Tuning an antibody Fv against a Brevundimonas DUF2188 protein

The surface this antibody covers on its target, a DUF2188 domain-containing protein from Brevundimonas sp., is a set of beta strands and the loops around them. It mixes hydrophobic side chains with arginines, aspartates and accessible backbone groups.

Target sequence: MITSGRHVISGLRGGWRVRMTGAHKATRVFPTREEAIAFARAETRREGGDLFIHNDDGTVDDVRTYERRVG

Starting Fv: VH: EVQLQQSGTVLARPGTSVKMSCKASGYTFTNYPMHWVKQRPGQGLEWIGSIRPYNGKANYKQKFKGKAKLTAVTSASTAYMEVNSLTNEDSAVYYCTRTDDLGVLEYWGQGTLVTVSA VL: DIQMTQTTSSLSASLGDRVTIGCRASQDLRGVLNWYQQKPDGAVRLLIYYRNNPQSGVPSRFSGSGSGTHFSLTISNLEQEDIGTYFCHQHFNSPLTFGSGTKLEIK

Folding the sequences together gives this model.
């Protein structure tokens, strides 16, 4: 099974996008990086897994790992 | 189909410059960064830098600052790299490669061979 | 800079074999590790991204594994077309760095 994760990535026309590794889903756009991170963090905390935060050149800046809560 | 077509083999003399090209097709050129990678004969791959065609912003590995210059001409969907003050150490195959939006070097050009000799 | 080490510079194997190519990073990559194949003619293609995600069009006999600082590329049921040099690569920190490569030959 392909490992799922969420990415916060720079948008082409500004803004910041959130999408999943290995899947081409519709991208939700946020005005700021911080807003995209907050959204992606909430989703990743709920499901467990990795959150990849990208620089504006595409490289990965930070990775945060959330274990699925017992619960 | 995404394709990156690089310019042909260069035979150059020490102390000169070379400018090589990477013509992109099959996607919107300004949507993705372009990276450049060096491979000396019989050796591994070394990252040189990247450029965002959208705004022309380039980032370089420290050793290549001032040595390599990355540019992009969006109307021609073409990225360029110029390497100055050529020495034997610059004899290599140079690849252009495009990231996806996850930062992975997804598509590669065929490489440009540069040979520097007296 | 993150150093990427592929201890095995070359290996020789037979058709049908299972081979494993290792890669070690000087610091935790947090899974931001990719694998590339360079054919003898110099052509480079992406095989595996983010540790274990196969690129479209890559045969299922290629798989990636590992975590932290230790990663592996496994090729099962080795075929003639798999001749080439295999590189690991990280884009977690700039500058981007590649392993030194592992040359695979078919005997």
């Amino acid at each position: 099974m392909i490992t799922s994760g969420r990415h916060v990535i720079s948008g082409l026309r500004g803004g910041w996008r959130v999408r999943m590794t290995g899947a081409h889903k519709a991208t939700r756009v946020f005005p700021t990086r911080e807003e995209a991170i907050a959204f992606a963090r909430a989703e990743t905390r709920r499901e467990g897994g990795d959150l990849f935060i990208h620089n504006d050149d595409g490289t990965v800046d930070d990775v945060r790992t959330y274990e699925r809560r017992v619960g | 189909e995404v394709q990156l077509q690089q310019s042909g083999t260069v035979l150059a003399r020490p102390g000169t410059s070379v400018k090589m090209s990477c013509k992109a097709s099959g996607y919107t050129f300004t949507n993705y960064p372009m990276h450049w990678v060096k491979q000396r004969p019989g050796q591994g791959l070394e990252w040189i830098g990247s450029i965002r065609p959208y705004n022309g912003k380039a980032n370089y590995k420290q050793k290549f600052k001032g040595k390599a210059k990355l540019t992009a001409v969006t109307s021609a969907s073409t990225a360029y790299m110029e390497v100055n003050s050529l020495t034997n150490e610059d004899s290599a195959v140079y690849y252009c490669t495009r990231t996806d939006d996850l930062g992975v070097l997804e598509y590669w050009g065929q490489g440009t061979l540069v040979t520097v000799s007296a | 800079d993150i150093q990427m080490t592929q201890t095995t510079s070359s290996l020789s194997a037979s058709l049908g074999d299972r081979v494993t190519i290792g890669c070690r990073a000087s610091q935790d990559l947090r899974g931001v590790l990719n694998w590339y194949q360079q054919k003898p003619d110099g052509a480079v293609r992406l095989l595996i991204y983010y540790r274990n995600n196969p690129q479209s069009g890559v045969p299922s006999r290629f798989s990636g594994s590992g975590s932290g600082t230790h990663f592996s590329l496994t090729i099962s049921n080795l075929e003639q077309e798999d001749i080439g040099t295999y590189f690991c690569h990280q884009h977690f920190n700039s500058p981007l760095t590649f392993g030194s490569g592992t040359k695979l030959e078919i005997k």

The structures and binding effects described here may be plausible, but all are computed rather than measured. H: and L: mark the antibody's heavy and light chains, and residues without a prefix belong to the target. Numbering runs sequentially along each chain. Each trial is built on and compared with the reference, meaning the best design so far.

Trial 1 changes H:Leu102 to Met and L:Tyr50 to Ala, and the model output is impaired binding. In the starting design, the CDR-H3 leucine rests against His7, Arg19 and Thr21, and the CDR-L2 tyrosine against His7 and Phe52. The variant cannot be placed reliably on the target, so its contacts are unknown. Removing the aromatic ring is a plausible cost, though the methionine may contribute.

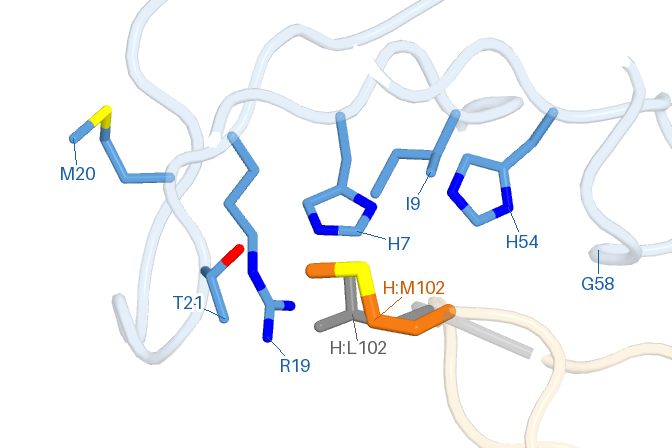
H:Leu102 to Met near His7, Arg19 and Thr21, with the old side chain in gray, the new one in orange and target residues in blue. Only one of the repeated predictions is pictured each time, with dashes for its possible hydrogen bonds; the text goes by what most predictions agree on, which may be fewer bonds.

Trial 2 takes H:Pro33 to Trp and L:Asn53 to Tyr, and the predicted effect is favorable for binding. Both old residues only graze the target. The CDR-H1 tryptophan lies against Asp56 and Asp57 and hydrogen bonds to the Asp56 backbone, a bond that H:Arg52 gives up. The CDR-L2 tyrosine covers Ile2, Thr21 and Gly22 and bonds to the Thr3 backbone. Large rings with polar groups seem to suit these loops, and both replacements are carried forward.

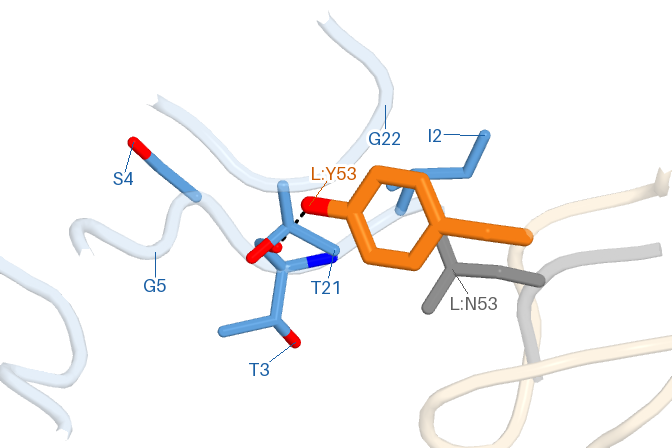
L:Asn53 to Tyr, with Ile2, Thr3, Thr21 and Gly22.

In trial 3, L:Arg30 to Tyr with L:Tyr50 to Asn is predicted to be highly unfavorable for binding. The new CDR-L1 tyrosine still touches Val63, but lacks the arginine's hydrogen bonds to Thr65 and the Val63 backbone. The asparagine keeps Thr21 while losing His7 and Phe52. Either loss could account for the drop.

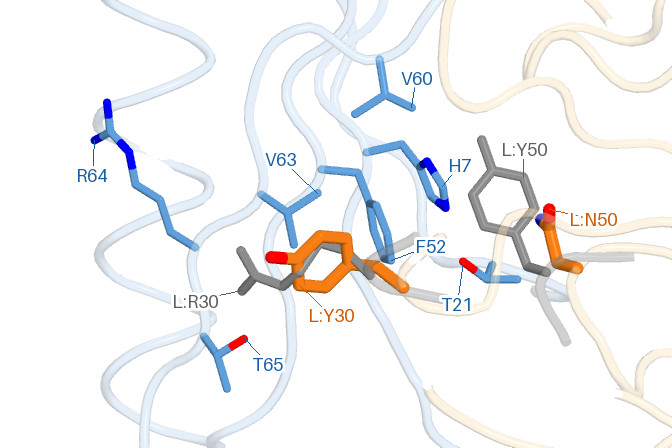
L:Tyr50 to Asn and L:Arg30 to Tyr, with His7, Phe52, Val63 and Thr65.

When it comes to trial 4, L:Asn52 to Ser and L:Phe92 to Tyr, modelled binding gets better. The smaller serine in CDR-L2 gives up a hydrogen bond to the Met1 backbone and most of the contact with Ile2. In CDR-L3, tyrosine sits against Val60 as phenylalanine does and adds a hydrogen bond between their backbones. That bond does not use the new hydroxyl, so any benefit may come from how the loop settles. Both replacements join the reference.

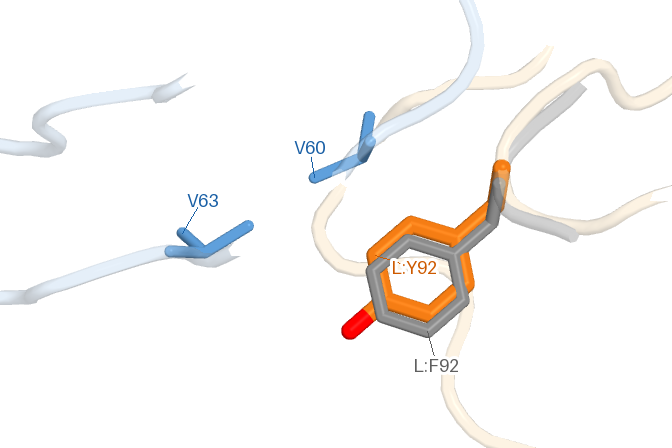
L:Phe92 to Tyr beside Val60 and Val63.

Binding after trial 5, H:Asn31 to Asp and H:Thr99 to Gln, is predicted to be stronger. The CDR-H1 position trades contact with Leu12 for a salt bridge to Arg13. In CDR-H3, the longer glutamine hydrogen bonds to the Asp57 backbone, whereas threonine has no lasting contact. These gains apparently outweigh losing a salt bridge from H:Lys57 to Asp56 and the CDR-H3 contacts with Ile9. This design becomes the reference.

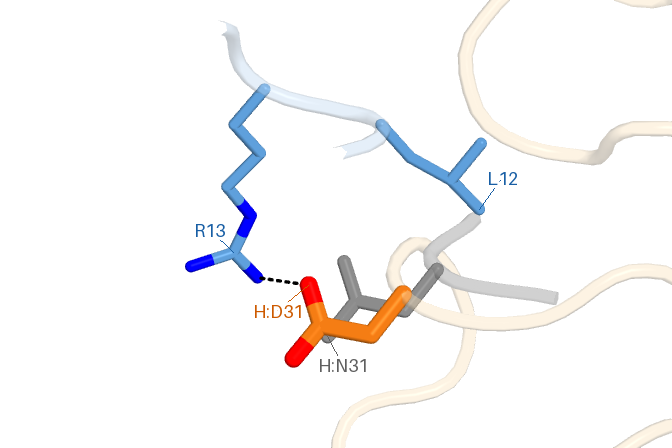
H:Asn31 to Asp beside Leu12 and Arg13.

For trial 6, H:Leu102 to Ser and L:Tyr50 to Ser, the model gives greatly impaired binding. The heavy-chain serine hydrogen bonds to Arg19 in place of leucine's packing against His7 and Arg19. The light-chain serine loses His7 and Phe52 and only brushes Thr21. A new polar bond probably cannot make up for uncovering so much of the strand surface.

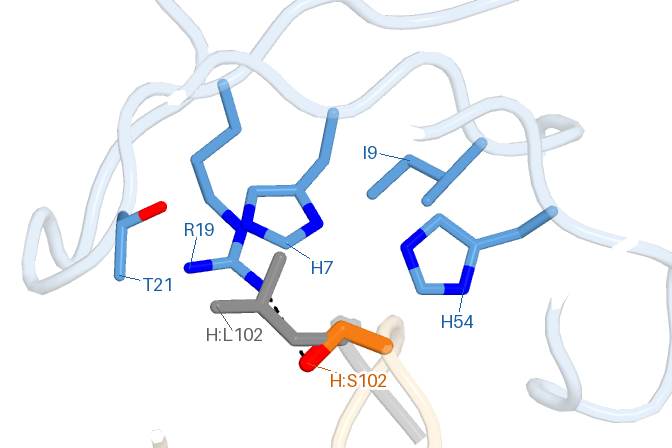
H:Leu102 to Ser, with His7, Ile9 and Arg19.

Trial 7 pairs H:Asp31 to Gly with L:Leu96 to Pro, and the computed effect is unfavorable. Glycine loses the Arg13 salt bridge and merely skims Leu12. The CDR-L3 position hardly meets Thr59 with either residue, but the backbone bond to Val60 shifts from L:Tyr92 to L:His91. The missing charge is a likely cost, and proline may also disturb its loop.

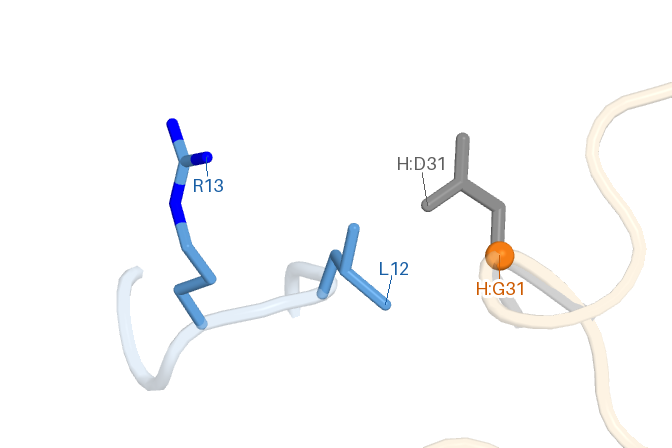
H:Asp31 to Gly, with Leu12 and Arg13.

In trial 8, H:Tyr54 to Arg with L:Val32 to Leu is expected to be unfavorable for binding. The CDR-H2 position loses only a faint touch on Leu12, and the CDR-L1 leucine meets Phe52 and Val60 just as valine does. The contacts do not explain this result.

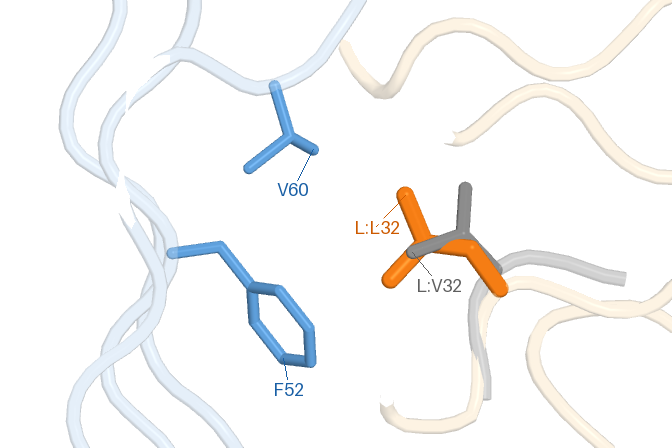
L:Val32 to Leu beside Phe52 and Val60.

As for trial 9, L:Tyr49 to Asp and L:Leu96 to Gln, predicted binding gets worse. The tyrosine, although a framework residue, lies over Thr21 and Gly22. Aspartate scarcely reaches Thr21, and L:Tyr53 also loses Gly22, so thinner coverage of this loop may be responsible. Glutamine keeps the marginal Thr59 contact, but both trials replacing L:Leu96 fare worse, leaving open a structural role for that leucine.

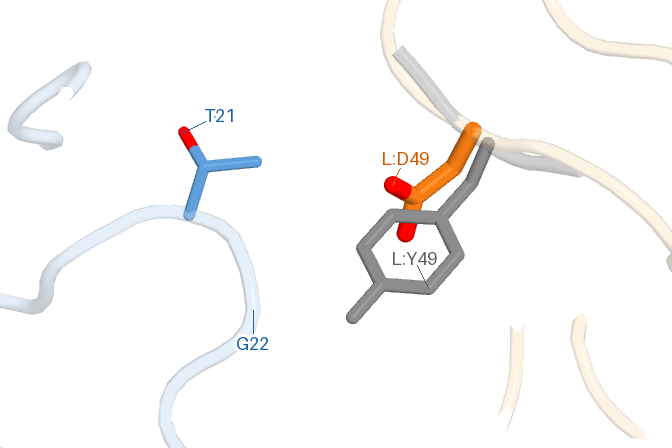
L:Tyr49 to Asp beside Thr21 and Gly22.

Modelled binding after trial 10, H:Tyr32 to Ile and H:Asp101 to Trp, is about the same. Neither residue at the CDR-H1 position holds a contact. In CDR-H3, tryptophan exchanges the salt bridges to Arg17 and Arg19 for packing against Ile9 and Arg19, while H:Leu102 loses Arg19. The broad ring may roughly repay the lost charge pairing. The reference is unchanged.

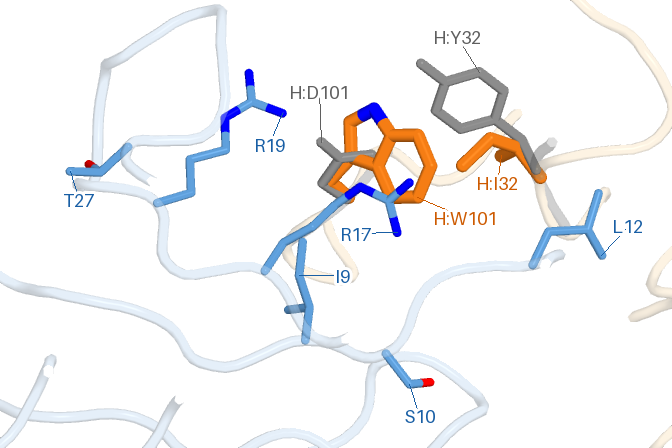
H:Asp101 to Trp and H:Tyr32 to Ile, with Ile9, Leu12, Arg17 and Arg19.

Trial 11 changes H:Gln99 to Ile and L:Tyr53 to Asn, and the model reports impaired binding. Isoleucine has no polar side-chain group to keep the bond to Asp57. Asparagine loses the Thr3 backbone bond and makes only glancing contact with Ile2, Thr3 and Thr21. Each replacement removes a link to the target backbone, so they may share the cost.

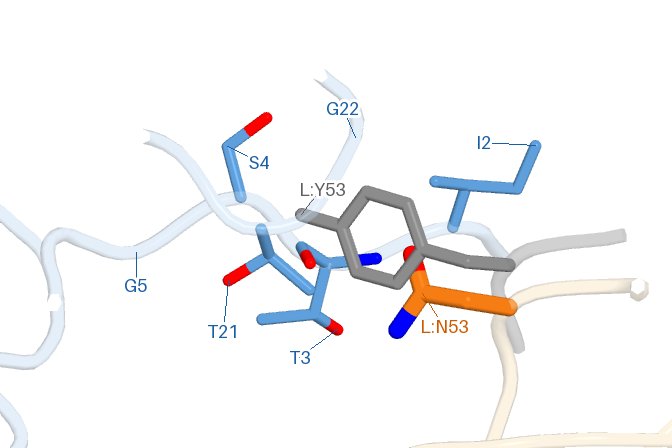
L:Tyr53 to Asn, with Ile2, Thr3, Thr21 and Gly22.

Trial 12 takes L:Gln55 to Glu and L:Tyr92 to Leu, and the predicted effect is roughly neutral. The CDR-L2 position has no stable contact before or after. Leucine preserves both the packing and the backbone bond with Val60, which suggests that an aromatic ring is optional here. Neither replacement is kept.

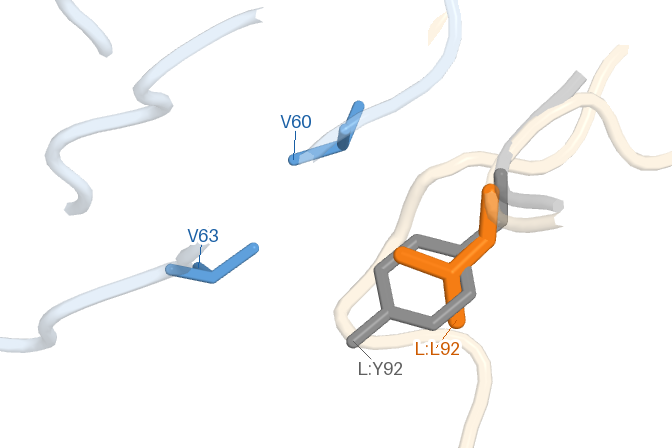
L:Tyr92 to Leu beside Val60 and Val63.

In trial 13, L:Tyr50 to Arg with L:Tyr92 to Phe is computed to be strongly unfavorable for binding. Arginine still reaches Thr21 and Phe52 and even forms a salt bridge with the target's Asp50, but it loses His7. Phenylalanine stays against Val60 without the backbone bond. Every variant lacking L:Tyr50 fares worse, which points to its ring against His7, although each also carries another replacement.

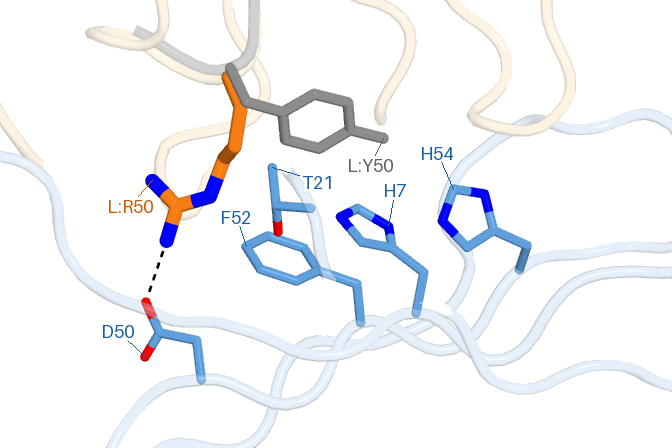
L:Tyr50 to Arg, with the target's His7, Thr21, Asp50 and Phe52.

When it comes to trial 14, H:Tyr54 to Arg and L:Asn93 to Ser, predicted binding stays about where it was. Where tyrosine only grazes Leu12, arginine now bonds to its backbone, but it also sits near the like charge of Arg13, and the effects may cancel. The CDR-L3 position remains peripheral, and the reference stands. Since the arginine is tolerated here, the bulkier L:Leu32 becomes the likelier culprit in trial 8.

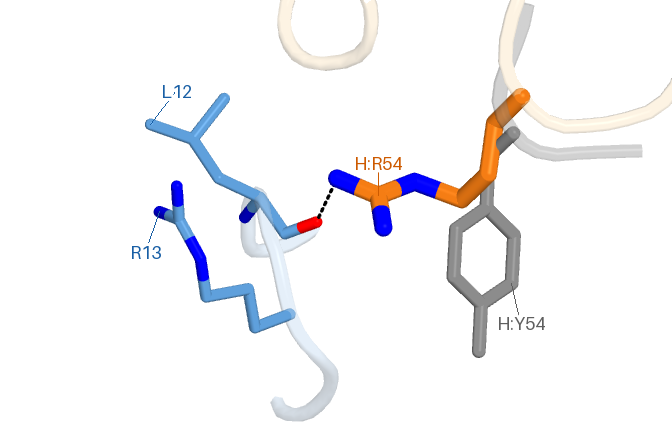
H:Tyr54 to Arg beside Leu12 and Arg13.

Computed binding after trial 15, H:Trp33 to Gly and H:Arg52 to Asn, is much the same. Glycine gives up the tryptophan's hold on Asp56 and Asp57, while the CDR-H2 asparagine keeps contact with Leu12. H:Pro53 and H:Tyr54 gain contacts with Leu12 and Arg13 respectively, which may compensate. The tryptophan appears dispensable in this setting, though the reference retains it.

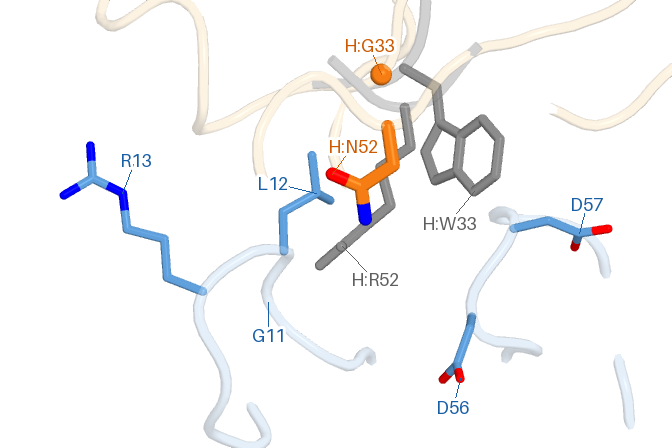
H:Trp33 to Gly and H:Arg52 to Asn, with Leu12, Arg13, Asp56 and Asp57.

For trial 16, H:Trp33 to Pro and L:Tyr53 to Asn, the model output is severely impaired binding. This undoes trial 2: proline has no lasting contact, and asparagine only brushes Thr3 and Thr21. H:Arg52 regains its bond to Asp56, but H:Gln99 loses its bond to Asp57. Trials 11 and 15 suggest that the tyrosine is the more important loss, with proline perhaps adding a penalty that glycine does not.

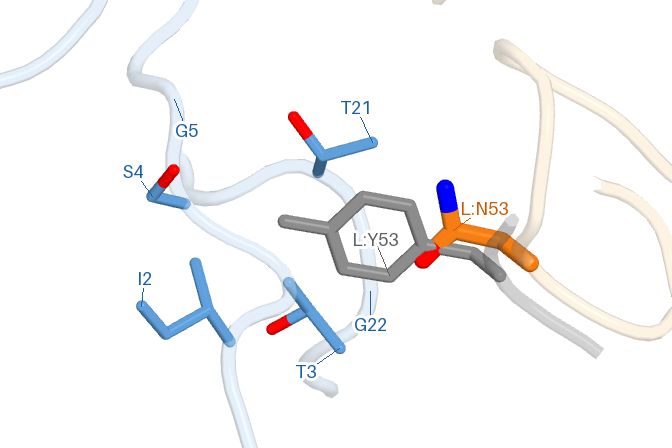
L:Tyr53 to Asn, shown with Ile2 through Gly5, Thr21 and Gly22.

The best design overall is the one from trial 5, predicted to bind far better than the start and modelled with a confident interface. It carries H:Asn31 to Asp, H:Pro33 to Trp, H:Thr99 to Gln, L:Asn52 to Ser, L:Asn53 to Tyr and L:Phe92 to Tyr.

Final Fv: VH: EVQLQQSGTVLARPGTSVKMSCKASGYTFTDYWMHWVKQRPGQGLEWIGSIRPYNGKANYKQKFKGKAKLTAVTSASTAYMEVNSLTNEDSAVYYCTRQDDLGVLEYWGQGTLVTVSA VL: DIQMTQTTSSLSASLGDRVTIGCRASQDLRGVLNWYQQKPDGAVRLLIYYRSYPQSGVPSRFSGSGSGTHFSLTISNLEQEDIGTYFCHQHYNSPLTFGSGTKLEIK

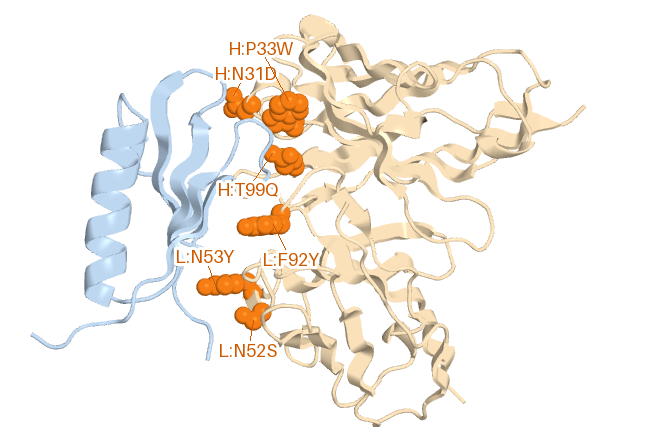
The whole final complex, with the target in pale blue, the binder in pale orange and side chains that differ from the start as orange spheres.

Because the replacements come in pairs, the preferences of single positions are inferences. The predictions most clearly favor light-chain tyrosines: L:Tyr50 over His7, Thr21 and Phe52, L:Tyr53 spanning the target's N-terminus and the Thr21 loop, and probably L:Tyr49 alongside. Around Val60 they favor a compact L:Val32 and either L:Tyr92 or a leucine that keeps the backbone bond, with L:Arg30 hydrogen bonding to Thr65.

On the heavy chain, they favor an acidic H:Asp31 facing Arg13, a hydrogen bond donor such as H:Gln99 reaching Asp57, and tentatively a hydrophobic H:Leu102 against His7. H:Trp33 and H:Asp101 look more negotiable when other packing takes their place. The predictions argue against shrinking the contacting tyrosines, restoring H:Pro33, replacing L:Leu96, or giving up aromatic coverage of His7 for a new hydrogen bond or salt bridge.